Designing a minibinder against mouse CEACAM5

A leucine flanked by an aspartate and a lysine was the most distinctive residue of this site, a greasy side chain between opposite charges. It belonged to the target, the Ig-like V-type domain of the mouse cell adhesion molecule CEACAM5.

Target sequence: GESVLLLVHNLPKNLQSLFWYKGVIAEEKSELIQHIIATSSSLPGPAHSGRETVYSNGSLLLQRVMQNDTGFYTLLTMSTDLKDEIAHVQLQ

Starting minibinder, 93 residues: QLVDRYPSEEERRVARFFRRFARFLRLSEEELERVVEAFFEYAEGDDSVEEFLERISNPELRERLLSAGRDIFYIMRESYRRLEREREERARQ

Predicted structure:
Amino acid sequence: GESVLLLVHNLPKNLQSLFWYKGVIAEEKSELIQHIIATSSSLPGPAHSGRETVYSNGSLLLQRVMQNDTGFYTLLTMSTDLKDEIAHVQLQ
Amino acid sequence: QLVDRYPSEEERRVARFFRRFARFLRLSEEELERVVEAFFEYAEGDDSVEEFLERISNPELRERLLSAGRDIFYIMRESYRRLEREREERARQ
């Protein structure tokens, strides 16, 4: 399969960390990957497949996309003021 | 559950942060509770990040916490202190 970049607009300017999930619910079992801005490090979640890369601008690169990768993805962001926000992206 | 123990939204945000990292850092529930408590002691005092980590007696746990980066704890403390000051100021009005 091909690679797809999932991007979310209007992210908070003072991001501290990012969490990507498969599906519409930001729950632990669906967590793909998290990214800590200060260290530029990524930490895999329980649903991580080895095909995910997350960038500081909030985007998720998913390599070798397969049919079962379609559907919704959820981005949870935490800013430096400890506030969180949720956004959804659909992969068709 | 841990998050529900804290009365203010500002405190709950700190607890949520540590809970989100607990799965990757392999923290037991007891370790998570201890780390959150140590963080609030750090946030209320003048300790350095190093002194905060020294409250964590388990050296393997200290190394796991360091993998998140030293600056994140300092940033969290400063953000928490600012949110607490704002909350207290509104409560006086």

That leucine, Leu82, met Arg13 from the binder's helix 1 and Met76, Ser79 and Leu83 from its helix 5. Helix 1 continued across the target's strands, covering Gln16, Phe19, Ile36, Leu43, Leu76 and Met78. All the structures and binding outcomes here were computed by a predictive model, and none was measured.

1. The first mutant changed Phe24 to Tyr in helix 1, and predicted binding was essentially unchanged. Either ring rested against the target's Leu43, and the added hydroxyl found no hydrogen-bond partner. The starting design was kept.

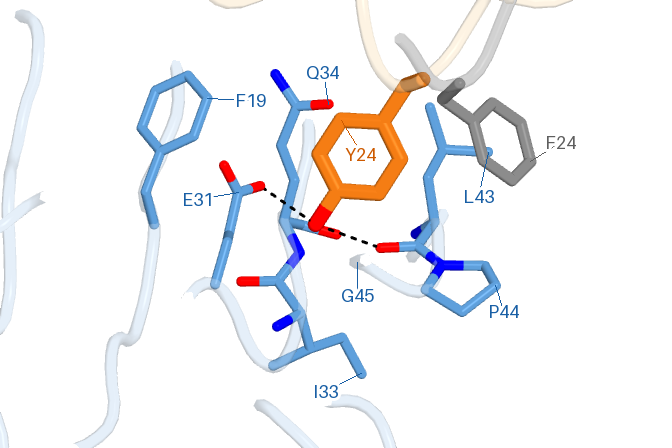
Phe24 to Tyr near the target's Gln34 and Leu43, with the old side chain gray, the new one orange and target residues blue. Throughout, dashed lines are the polar contacts of just the one model drawn; the discussion ignores those that don't recur across predictions.

2. Arg23 to Asn with Phe24 to Ile, both in helix 1, performed about as well as the start in silico. Asn23 still touched the target's Glu28 but gave up the salt bridges to Glu28 and Glu31, while Ile24 reached Glu31, Gln34 and Pro44 as well as Leu43. Elsewhere, binder Arg82 gained a salt bridge to the target's Asp81. Gains and losses may have cancelled, and neither mutation was retained.

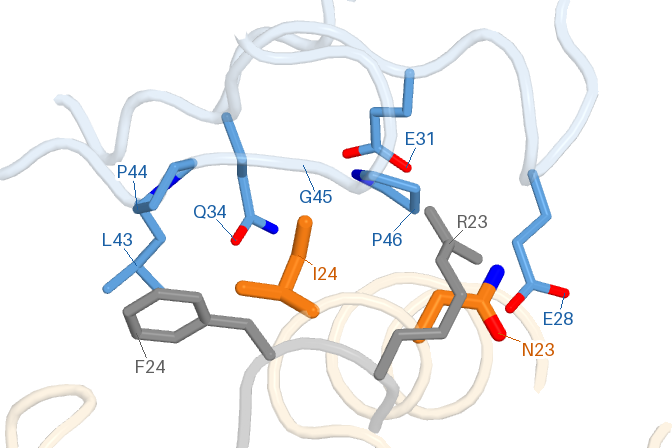
Arg23 to Asn and Phe24 to Ile, with the target's Glu28, Glu31 and Leu43.

3. Phe17 to Tyr in helix 1 and Met76 to Phe in helix 5 left predicted binding much the same. Position 17 kept the target's Met78 and traded Gln16 for Leu82, while position 76 made the opposite trade. The two had apparently swapped partners to no net benefit, so the starting design stood.

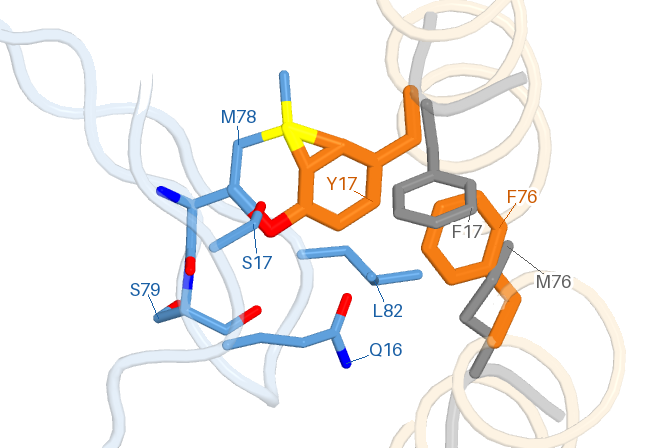
Phe17 to Tyr and Met76 to Phe, beside the target's Gln16, Met78 and Leu82.

4. A mutant combining Arg13 to Phe in helix 1 with Tyr80 to Leu in helix 5 underperformed the start in silico. Arg13 had leaned on the target's Leu82, which Tyr80 only grazed. The mutant could not be placed reliably on the target. Losing the long, flexible arginine was a plausible cause, although the pairing left that open.

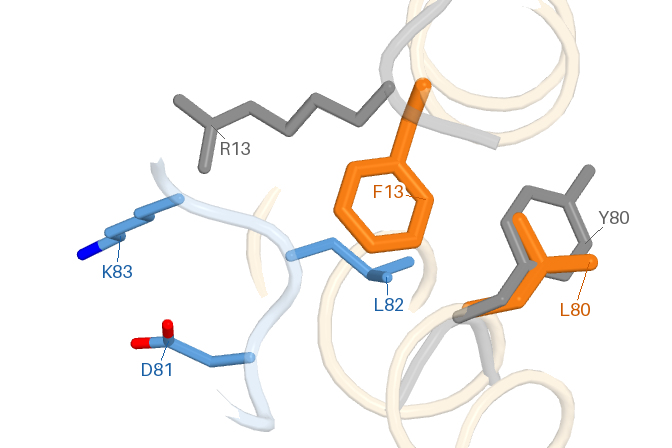
Arg13 to Phe and Tyr80 to Leu, overlaid on the earlier pose by the target's Asp81, Leu82 and Lys83.

5. Arg20 to Ala, alone in helix 1, reduced predicted binding. The arginine had lain against the target's Phe19 and Leu76 and formed a salt bridge with Asp84. A methyl group offers neither that reach nor that charge, which probably explained why no dependable pose emerged.

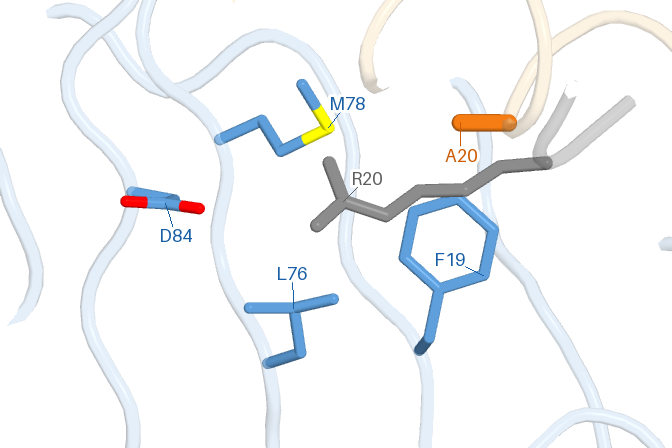
Arg20 to Ala, facing the target's Phe19, Leu76 and Asp84.

6. With Val14 to Met and Arg20 to Tyr, both in helix 1, predicted binding was again reduced. Val14 had scarcely reached the target's Leu82, and the new complex was too uncertain to interpret. An aromatic ring may have been a poor substitute for arginine over the target's Phe19 and Leu76, though the methionine could have contributed.

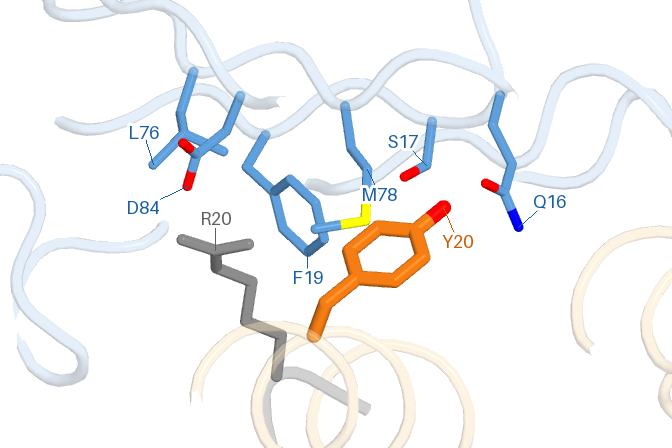
Arg20 to Tyr, overlaid on the earlier pose with the target's Phe19, Leu76 and Asp84.

7. Phe21 to Asn, in helix 1, improved predicted binding over the start. The phenylalanine had sat against the target's Phe19 and Ile36, whereas the asparagine made a hydrogen bond to Gln34. Contact with the target's Leu43 also passed from binder Phe24 to Arg23. A small amide seemed to suit this partly polar spot better than a bulky ring, and the mutant became the best design so far.

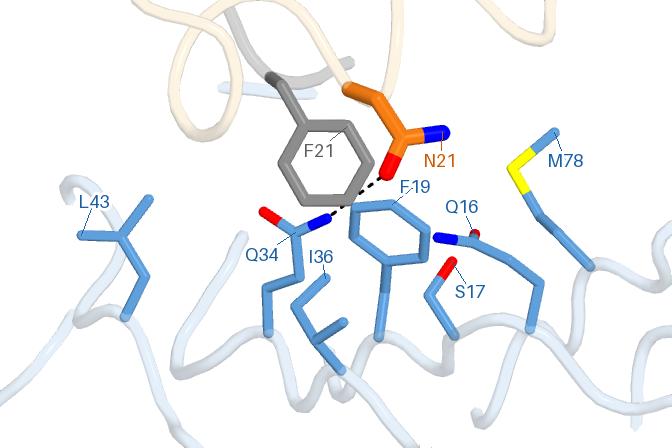
Phe21 to Asn among the target's Phe19, Gln34 and Ile36.

8. On that Asn21 background, Val14 to Leu in helix 1 and Ser79 to Tyr in helix 5 sharply reduced predicted binding. Ser79 had hydrogen-bonded to the backbone of the target's Thr80 and nestled against Asp81 and Leu82. A large ring might have crowded that loop, but there was no trustworthy pose to confirm this or to clear Leu14.

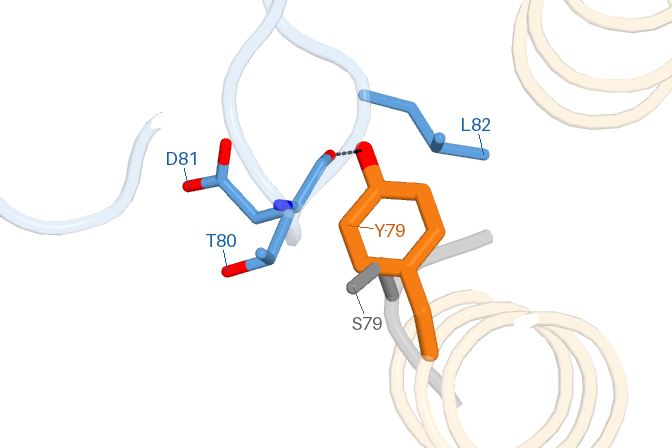
Ser79 to Tyr beside the target's Thr80, Asp81 and Leu82.

9. Ile75 to Tyr with Ser79 to Lys, a turn apart on helix 5, underperformed the best design so far by a wide margin in silico. Both original residues had contacted the target's Thr80, one by packing and one by a hydrogen bond. Enlarging them together may have disturbed that fit, though the mutant's placement was unresolved.

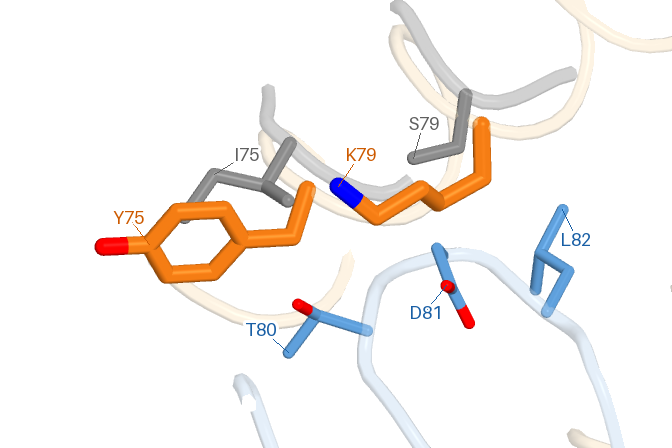
Ile75 to Tyr and Ser79 to Lys, overlaid on the earlier pose near the target's Thr80, Asp81 and Leu82.

10. Next came Phe17 to Asp in helix 1 with Tyr80 to Met in helix 5, and predicted binding was greatly reduced. In the best design so far, Phe17 covered the target's Gln16, Met78 and Leu82, while Tyr80 was peripheral. No reliable complex was obtained. Putting a charge against a largely nonpolar patch is costly, which made the aspartate the likelier, though unproven, cause.

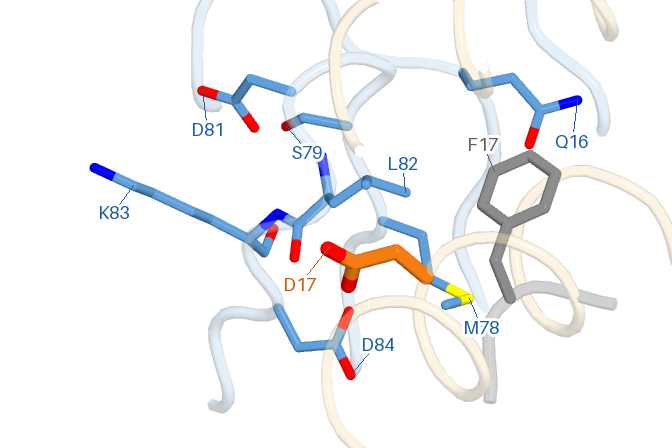
Phe17 to Asp, overlaid on the earlier pose with the target's Gln16, Met78 and Leu82.

11. Ser79 to Leu, by itself in helix 5, left predicted binding about unchanged. Leucine touched the target's Thr80 but lost the serine's hydrogen bond and its contacts with Asp81 and Leu82. Binder Arg13 gained a hydrogen bond to the backbone of the target's Asp81, perhaps in compensation. The mutation was not kept, but it suggested that the hydroxyl was dispensable and some extra bulk tolerable.

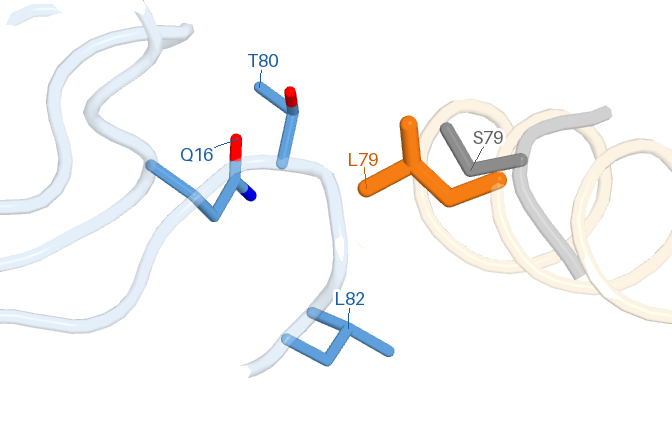
Ser79 to Leu near the target's Thr80 and Leu82, with the old binder overlaid on the new pose.

12. The mutant pairing Phe24 to Tyr in helix 1 with Ile72 to Thr in helix 5 outperformed the Asn21 design in silico. Position 24 lay on the target's Ile36 before and after. Ile72 had only brushed the target's Gln16, but Thr72 met its Thr80, as binder Met76 now did too. Closer packing on that loop may have helped, yet Tyr24 had been tested alone only before Asn21 arrived, so the credit could not be divided. Both mutations were carried forward.

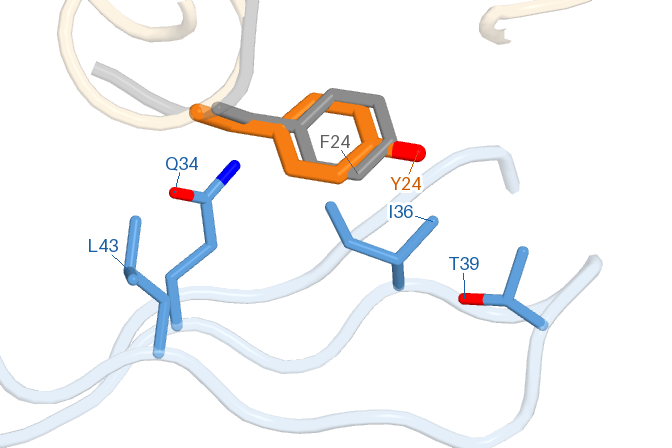
Phe24 to Tyr with the target's Gln34, Ile36 and Leu43.

13. Ala68 to Phe in helix 4, together with Ser79 to Ala in helix 5, greatly improved predicted binding. Ala68 had made no lasting contact, whereas Phe68 reached the target's Gln16. Ala79 gave up the hydrogen bond to the target's Thr80 but stayed against Asp81 and Leu82. The ring widened the interface and alanine generally stabilizes helices, so either or both could have mattered. This became the best design so far.

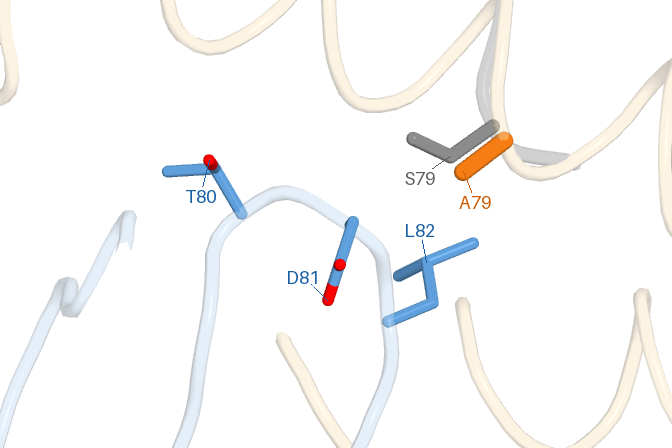
Ser79 to Ala next to the target's Thr80, Asp81 and Leu82.

14. Returning Tyr24 to Phe in helix 1 while changing Met76 to Tyr in helix 5 strongly reduced predicted binding. Phe24 kept the target's Ile36 and added Leu43. Tyr76 kept the target's Thr80 and Leu82 and added Gln16, which binder Phe17 and Phe68 both lost. The new tyrosine may have displaced those rings, although removing the hydroxyl at position 24 could also have counted.

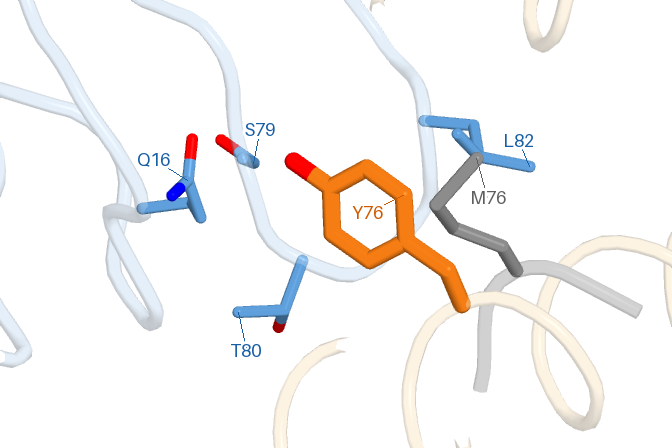
Met76 to Tyr among the target's Gln16, Thr80 and Leu82.

15. Arg23 to Phe in helix 1 and Arg82 to Asn in helix 5 gave a mutant that badly underperformed in silico. By now Arg23 lay along the target's Leu43 and Pro46 and hydrogen-bonded to the backbone of Pro44. Phe23, unable to make that bond, touched Gly45 and Pro46, and the binder shifted on the target. Asn82 made no stable contact but removed a positive charge near the target's Lys83. Any relief from that repulsion was apparently outweighed.

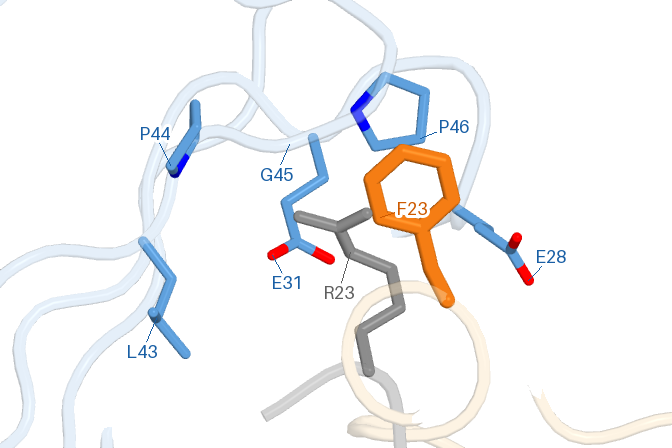
Arg23 to Phe by the target's Leu43, Pro44, Gly45 and Pro46.

16. With Val14 to Tyr in helix 1 and Tyr80 to Val in helix 5, predicted binding was heavily reduced. Position 14 still rested on the target's Leu82 and position 80 still only skimmed it, so the contacts did not explain the loss.

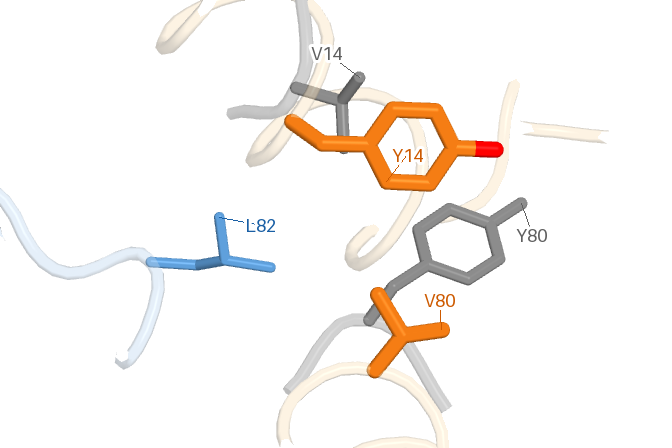
Val14 to Tyr and Tyr80 to Val around the target's Leu82.

The best design overall was mutant 13, which far outperformed the start in silico and had a confidently predicted interface. It carried Phe21 to Asn, Phe24 to Tyr, Ala68 to Phe, Ile72 to Thr and Ser79 to Ala.

Final sequence: QLVDRYPSEEERRVARFFRRNARYLRLSEEELERVVEAFFEYAEGDDSVEEFLERISNPELRERLLSFGRDTFYIMREAYRRLEREREERARQ

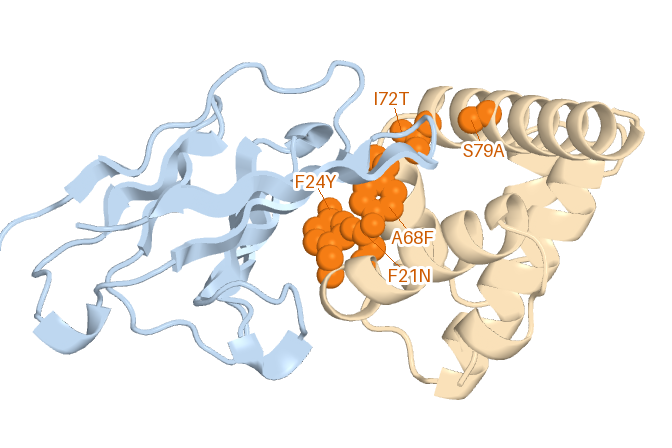
The whole final complex, with the target pale blue, the binder pale orange and side chains that differ from the start as orange spheres.

So what did this target want from a binder? Along helix 1, the predictions favored nonpolar packing mixed with well-placed hydrogen bonds. That meant an aromatic ring at binder position 17 over the target's Met78, an arginine at 20 across Phe19, Leu76 and Met78, and a small amide at 21 bonding to Gln16 and Gln34. An arginine at 23 reached the backbone of the target's Pro44, and a tyrosine at 24 covered Ile36.

Around the target's Leu82, the favored design gathered binder Arg13, Val14, Met76 and a compact Ala79, while binder Ile75 met the target's Thr80 and Phe68 met its Gln16. Phe68 and Ala79 were supported only as a pair, as were Tyr24 and Thr72.

The predictions argued most directly against cutting back binder Arg20. On the less certain evidence of paired mutations, they also disfavored a negative charge at 17, phenylalanine in place of Arg13 or Arg23, larger residues at 14, replacing Tyr80, tyrosine at 75 or 76, and tyrosine or lysine at 79.